# Designing a minibinder against CcmA

The target is the cell shape determination protein CcmA.

Target sequence: MFSKRVKPPQNFGDIRAFLGEGTSFSGTLQFEGTVRLDGRFEGDISGGDLLIIGETATVRADIKVGSLVVGGRLEGNIVARKRVEILSTAQVSGSIKTSSLIVCDGAALNGSCEMRREEAKVVHLNQKRGDEAQGIGLR

Starting binder sequence: GRYRVPRSRLIFDPDMDFEAGKRQLIRDFRRYSPADEMELEEAEEDGRRVLTFFFFKEEEEEQQ

Predicted complex (target, then binder):
Amino acid sequence: MFSKRVKPPQNFGDIRAFLGEGTSFSGTLQFEGTVRLDGRFEGDISGGDLLIIGETATVRADIKVGSLVVGGRLEGNIVARKRVEILSTAQVSGSIKTSSLIVCDGAALNGSCEMRREEAKVVHLNQKRGDEAQGIGLR
Amino acid sequence: GRYRVPRSRLIFDPDMDFEAGKRQLIRDFRRYSPADEMELEEAEEDGRRVLTFFFFKEEEEEQQ
């Protein structure tokens, strides 16, 4: 029946890519789903639901993702639509823009943080419903 | 049946050793996906080498 597909991944889901400890990459990563980095990355990272930067990782990148969990060293400009979690072992510097930020005891964070509220999708209220959404997507 | 799961696309900076990088990434990715469930494609875009990883999984009904 359905017994086999008990999916434990309430937290991180299935990891689809992995940059291992000792591996270095310079360039651009575009991904879907969940990616874990444990090595050295430099450049740009975009896409995906969840990016995990492990304790052994050193990342210097501009990051644009759904959610971010950091346990290692990260430097750059970070945009996470939903959430950023900075774990106790992490060292993060640069800028963070997100709707939710969790900083665990022991983490180091240097730089700026801009909190964004998930907008309530009230953009149509300036006009009756049924109108175009140009009041929102324009400009 | 068999279906393609989310992918990772890596665009290498021009000064990277593409072949060495590819070998390391394949080894790393295999820790999460056996080789028979992973496919990669190579390309070149705007003078940069691009490596794309695809993961395939079979549709499971239940344990057998």
């Amino acid at each position: 029946m359905f017994s086999k597909r008990v999916k434990p991944p309430q937290n991180f889901g299935d990891i689809r890519a992995f940059l291992g400890e000792g591996t270095s990459f310079s360039g651009t990563l575009q991904f879907e789903g969940t990616v874990r980095l444990d090595g050295r990355f430099e450049g740009d990272i975009s896409g995906g639901d969840l990016l995990i930067i492990g304790e052994t990782a050193t990342v210097r990148a501009d990051i644009k993702v759904g959610s971010l969990v950091v346990g290692g060293r990260l430097e750059g400009n970070i945009v996470a639509r939903k959430r950023v979690e900075i774990l106790s072992t992490a060292q993060v510097s640069g800028s963070i823009k997100t709707s939710s930020l969790i900083v665990c005891d022991g983490a180091a964070l240097n730089g700026s943080c801009e909190m964004r509220r998930e907008e309530a999708k009230v953009v149509h209220l300036n006009q009756k419903r049924g109108d175009e959404a140009q009041g929102i997507g324009l400009r | 049946g068999r279906y393609r799961v989310p992918r990772s696309r890596l665009i290498f900076d021009p000064d990277m050793d593409f072949e060495a990088g590819k070998r390391q990434l394949i080894r790393d990715f295999r820790r999460y996906s056996p080789a028979d469930e992973m496919e990669l494609e190579e390309a070149e875009e705007d003078g940069r080498r691009v490596l794309t990883f695809f993961f395939f999984k079979e549709e499971e009904e239940e344990q057998q």

Everything said here about binding, structures and outcomes alike, comes from computed predictions rather than measurements.

## Mutant 1

Ile11→Lys + Asp13→Met + Phe55→Met + Glu60→Phe is predicted to be very harmful relative to the starting binder, our template. In the template, Ile11 and Asp13 form backbone hydrogen bonds with target Thr28 and Ser26, and Asp13 also bonds to Ser26 through its side chain, which methionine is ill suited to do. The mutant has no reliable placement, so the cause remains uncertain.

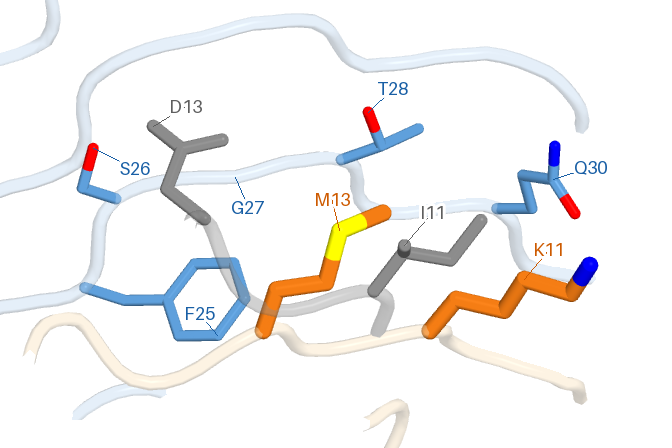
Ile11→Lys and Asp13→Met, overlaid on the template's pose near target Ser26 and Thr28, with old side chains gray, new ones orange and target residues blue. Each close-up shows one of several predicted models, with close polar atoms joined by dashes; a bond that most other predictions lack is treated as absent in the text.

## Mutant 2

Arg9→Phe + Tyr32→Phe + Glu60→Arg + Glu62→Arg is also predicted to be very harmful. Phenylalanine cannot reproduce the side-chain hydrogen bond from binder Arg9 to target Gln30, but without a trustworthy pose we cannot blame that swap.

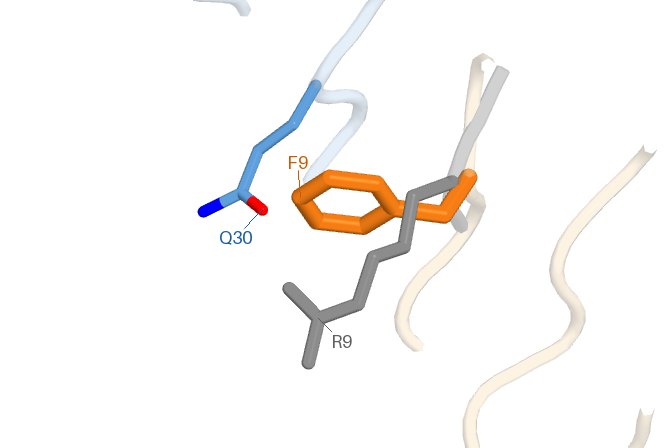
Arg9→Phe beside target Gln30, overlaid on the template's pose.

## Mutant 3

For Ile11→Gln + Phe12→Met + Phe29→Tyr + Arg48→His, the prediction is severe harm. Binder Phe12 originally lies against target Phe25, and binder Phe29 against target Ala17 and Phe18. Disturbing this nonpolar packing may be costly, though the mutant's placement is too uncertain to tell.

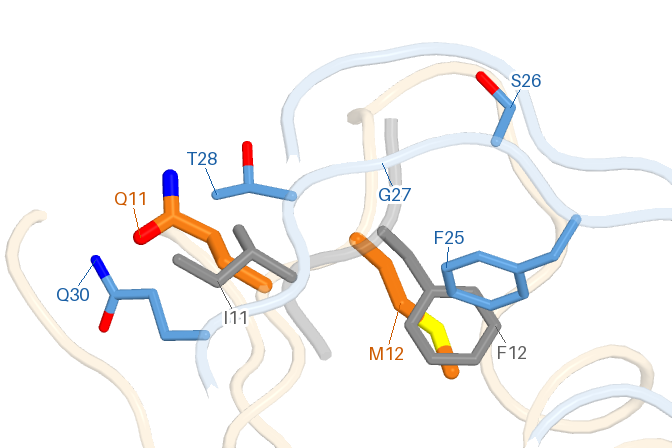
Ile11→Gln and Phe12→Met near target Phe25 and Thr28.

## Mutant 4

Ser8→Pro + Asp13→Glu + Glu61→Arg is predicted to be strongly harmful. Pro8 gains contact with target Phe18, but neighboring Arg7 loses its backbone bond to target Glu32. Proline lacks a backbone NH and may distort this first binder strand. The longer Glu13 also loses the side-chain bond to target Ser26.

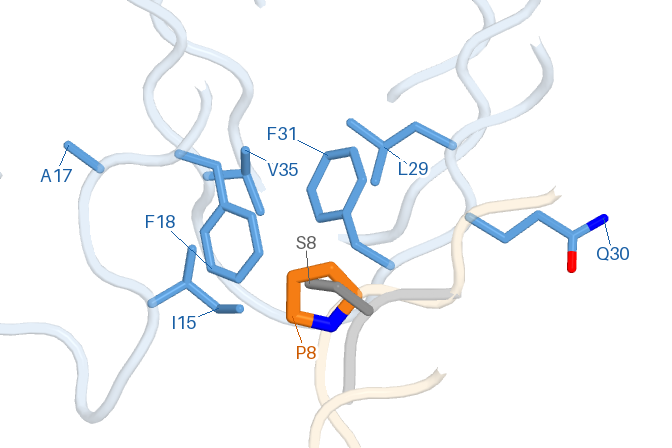
Ser8→Pro among target Phe18, Phe31 and Val35.

## Mutant 5

Severe harm is predicted for Phe12→Leu + Asp13→Tyr + Tyr32→Met. The swaps remove the binder rings resting on target Phe25 and Phe18, and put a bulky residue beside target Ser26. No dependable pose emerges to show which matters.

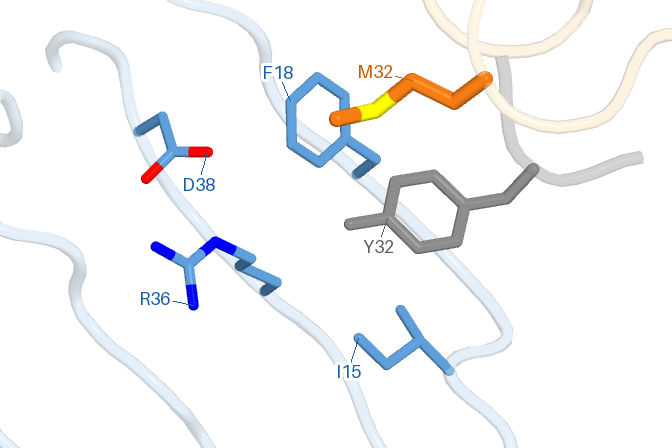
Tyr32→Met near target Ile15 and Phe18, overlaid on the template's pose.

## Mutant 6

Ile11→Tyr + Leu25→Gln + Phe29→His + Glu62→Val is predicted to be harmful. The binder shifts, with Tyr11 keeping its backbone bond to target Thr28 and reaching target Gln30. His29, however, loses phenylalanine's contacts with target Ala17 and Phe18, suggesting that this patch prefers a less polar partner.

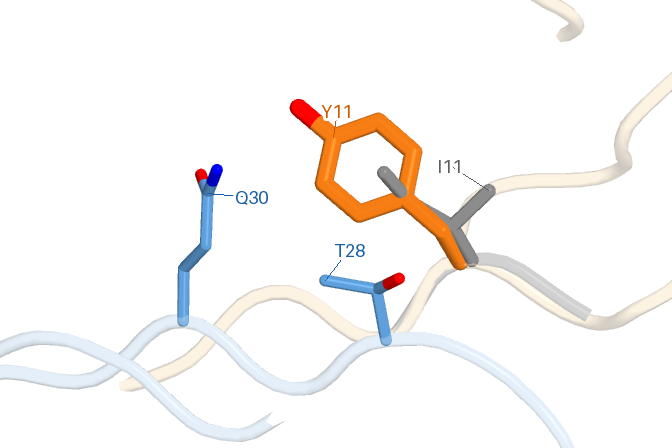
Ile11→Tyr beside target Thr28 and Gln30.

## Mutant 7

Phe12→Leu + Asp28→Glu + Tyr32→Val + Glu62→Asp is predicted to do great harm. In the template's helix, Asp28 hydrogen-bonds to target Thr23 and the backbone of target Gly20. Glutamate may be too long for that arrangement, but the mutant cannot be placed reliably enough to check.

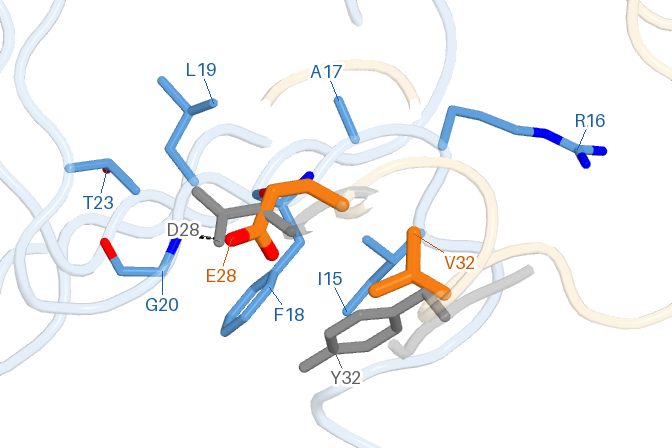
Asp28→Glu and Tyr32→Val near target Phe18, Gly20 and Thr23.

## Mutant 8

With Pro6→Lys + Leu10→His + Ile11→Asn + Leu25→Met, the predicted effect is very harmful. Binder Leu10 normally nestles against target Phe25 and Leu29, a greasy surface that probably suits histidine poorly. The mutant's pose is again unresolved.

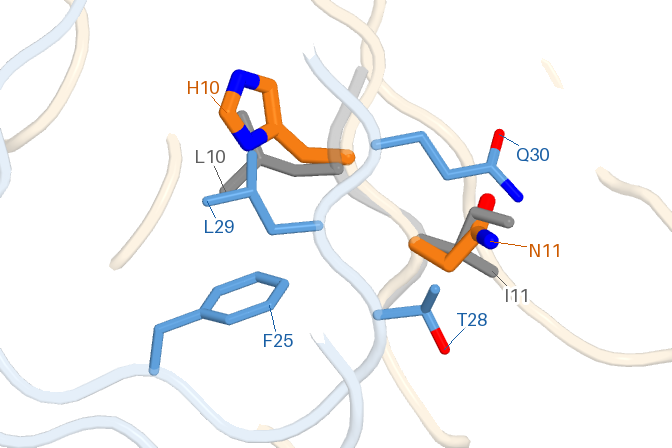
Leu10→His and Ile11→Asn near target Phe25, Thr28 and Leu29, overlaid on the template's pose.

## Mutant 9

Phe12→Leu + Phe29→Met + Phe55→Leu + Glu60→Leu is predicted to be highly harmful. Leu12 still touches target Phe25, but the binder moves: Met29 trades target Phe18 for Arg16, and Leu55 only grazes that arginine. Hydrophobicity alone may not replace the shape of the rings.

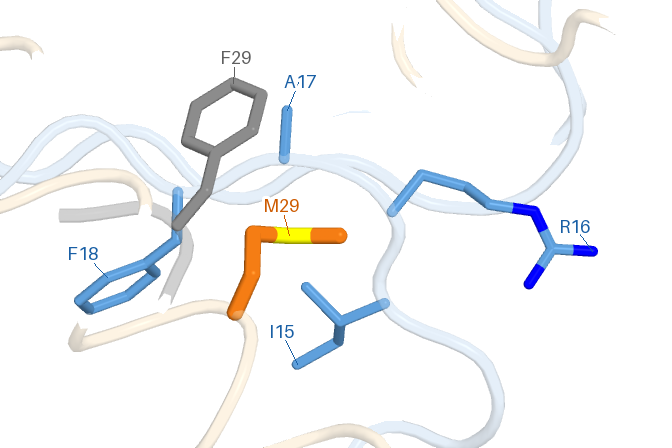
Phe29→Met near target Arg16, Ala17 and Phe18.

## Mutant 10

Asp13→Ser + Gln24→Met + Asp28→Thr is predicted to be very harmful. In a shifted pose, Met24 extends its contacts from target Thr23 to Leu19, Ser24 and Phe25. Yet Ser13 loses the hydrogen bonds to target Ser26, and Thr28 of the binder loses those to target Gly20 and Thr23. Extra packing apparently does not repay these polar anchors.

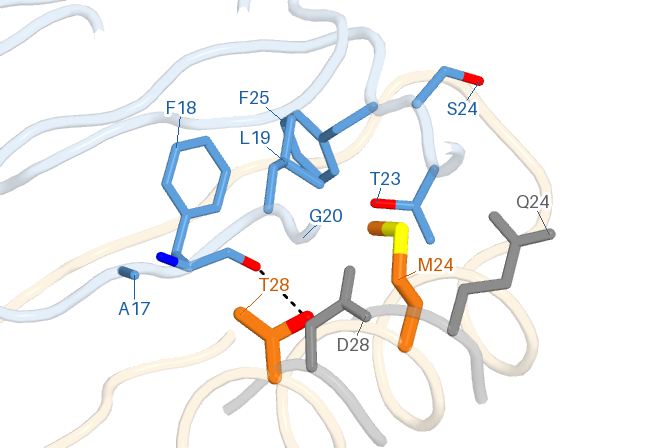
Asp28→Thr and Gln24→Met near target Leu19, Gly20 and Thr23.

## Mutant 11

Ser8→Val + Leu10→Phe + Glu60→Pro is predicted to be helpful. Where serine only brushed the target, Val8 packs against target Phe18, Phe31 and Val35. Phe10 keeps target Phe25 and Leu29 and adds Phe18, while Pro60 makes no lasting contact. Fuller coverage of the hydrophobic surface is a plausible explanation, and valine also suits strands. All three swaps enter the template.

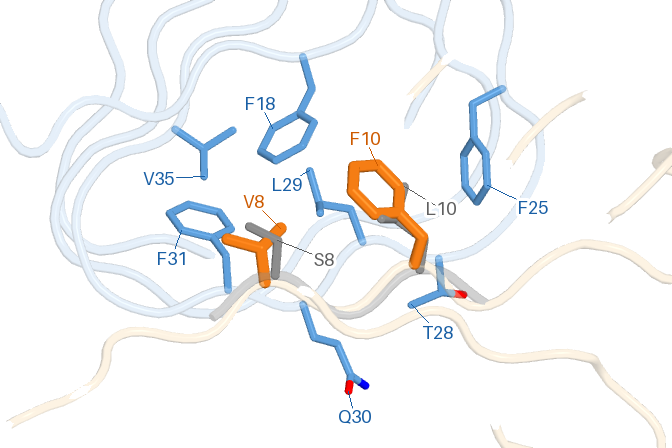
Ser8→Val and Leu10→Phe against target Phe18, Phe25, Leu29, Phe31 and Val35.

## Mutant 12

Pro6→Glu + Phe10→Leu + Arg27→Glu + Tyr32→Asn is predicted to be harmless, with no real gain. The pose shifts and Leu10 gives up target Phe18, while Asn32 now touches it and Glu6 forms a salt bridge with target Arg16. These changes may offset each other, or the ring at binder position 10 may be dispensable. The template stands.

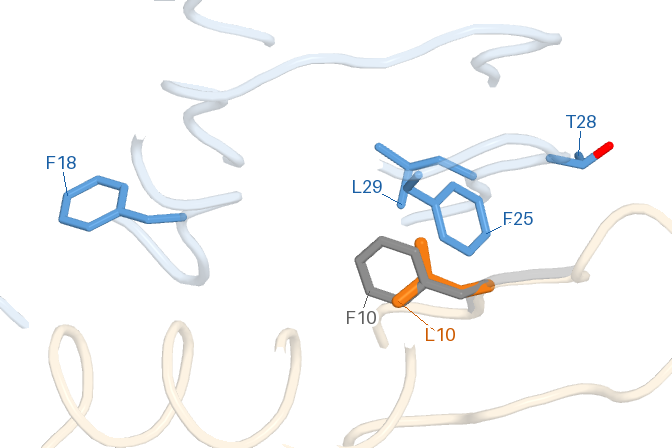
Phe10→Leu near target Phe18, Phe25 and Leu29.

## Mutant 13

Pro6→Arg + Arg9→Ile + Asp13→Asn is predicted to be neutral and is not adopted. The binder shifts, and Arg6 reaches target Gly33 as well as Glu32. Ile9 loses the side-chain bond to target Gln30 but keeps the backbone bond. Asn13 preserves aspartate's bonds to target Ser26, so a charge seems unnecessary there.

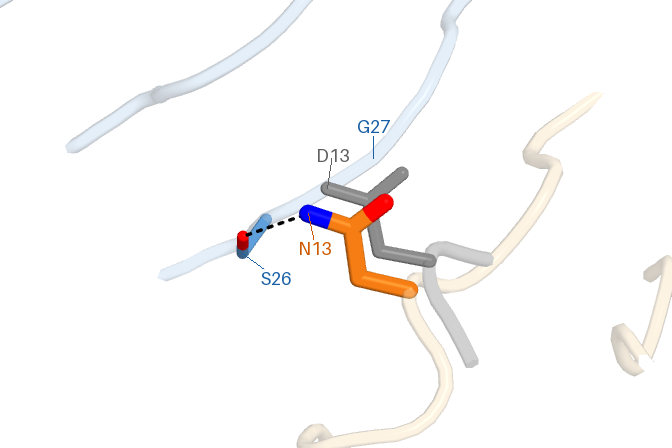
Asp13→Asn beside target Ser26 and Gly27.

## Mutant 14

Harm is predicted for Asp13→His + Leu25→Phe + Ser33→Pro. Binder Phe25 adds target Phe18 and Phe25 to its contact with Leu19. However, His13 lacks the side-chain bond to target Ser26, and binder Asp28 loses its bond to target Thr23. As in mutant 10, lost hydrogen bonds may outweigh added packing.

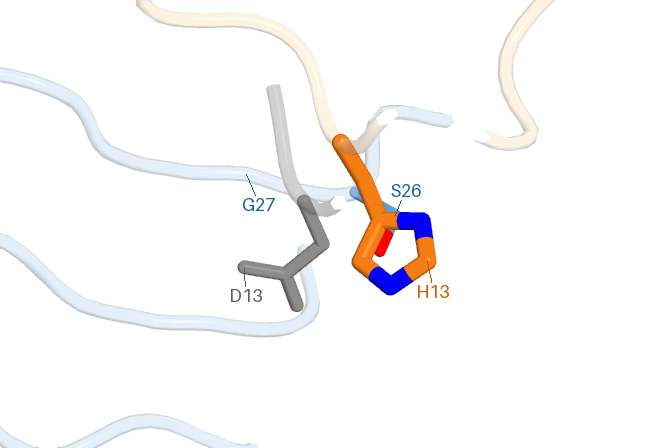
Asp13→His beside target Ser26 and Gly27.

## Mutant 15

Pro6→Arg + Asp13→Asn + Gln24→Asp + Phe55→Leu is predicted to be helpful. Arg6 adds contact with target Ile15, Asn13 keeps its bonds to target Ser26, and Asp24 still touches target Thr23. Leu55 leaves target Arg16 for the nonpolar Ile15 and Ala17. In the shifted pose, binder Arg27 hydrogen-bonds to target Thr23, and binder Ser33 to the backbone of target Arg16.

Two of these swaps appeared in neutral mutant 13, and Leu55 in the much poorer mutant 9, so the benefit may depend on the combination. All four join the template.

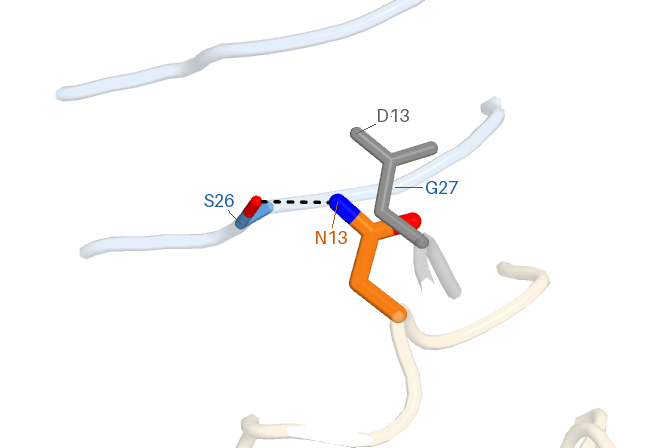
Asp13→Asn next to target Ser26 and Gly27.

## Mutant 16

Arg7→Met + Leu25→Ile + Ser33→Arg + Ala35→Leu is predicted to be harmful. Met7 keeps the backbone bonds to target Glu32 but loses the salt bridge. Arg33 replaces serine's hydrogen bond with a positive charge close to target Arg16. Both changes look electrostatically unfavorable, and the template is retained.

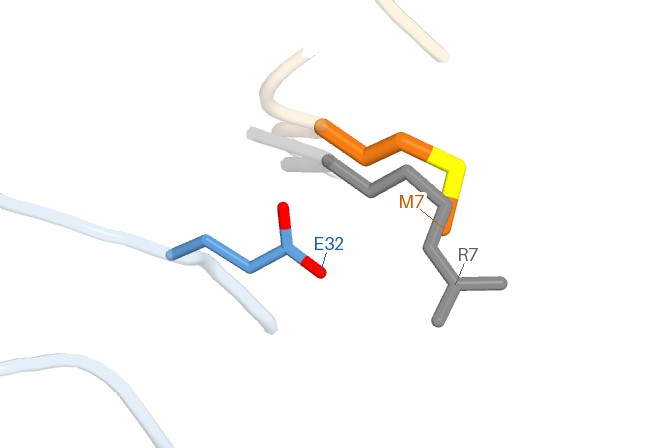
Arg7→Met beside target Glu32.

## What the predictions favor

The best design is mutant 15, predicted to be far better than the start. It carries Pro6→Arg + Ser8→Val + Leu10→Phe + Asp13→Asn + Gln24→Asp + Phe55→Leu + Glu60→Pro.

Final binder sequence: GRYRVRRVRFIFNPDMDFEAGKRDLIRDFRRYSPADEMELEEAEEDGRRVLTFFLFKEEPEEQQ

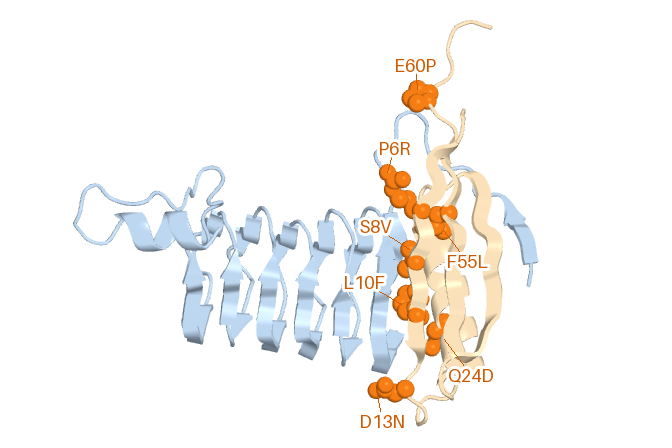
The final complex, with the target pale blue, the binder pale orange and side chains that differ from the start as orange spheres.

Because swaps always came in groups, preferences at single positions are inferences. The predictions favor a binder strand whose positions 7, 9, 11 and 13 pair through the backbone with target Glu32, Gln30, Thr28 and Ser26. Between them, nonpolar Val8, Phe10 and Phe12 cover target Ala17, Phe31, Leu29 and Phe25. Binder Phe29 and Leu55 extend this coverage over target Phe18, Ala17 and Ile15.

The favored polar partners in the binder are Arg7 for target Glu32, Asp or Asn at position 13 for target Ser26, Asp28 for target Gly20 and Thr23, and a small hydrogen-bonding Ser33 for the backbone of target Arg16.

The predictions argue against proline at binder position 8, polar replacements for Phe29, a positive charge at position 33, and extra packing gained at the cost of the hydrogen bonds at positions 13 and 28.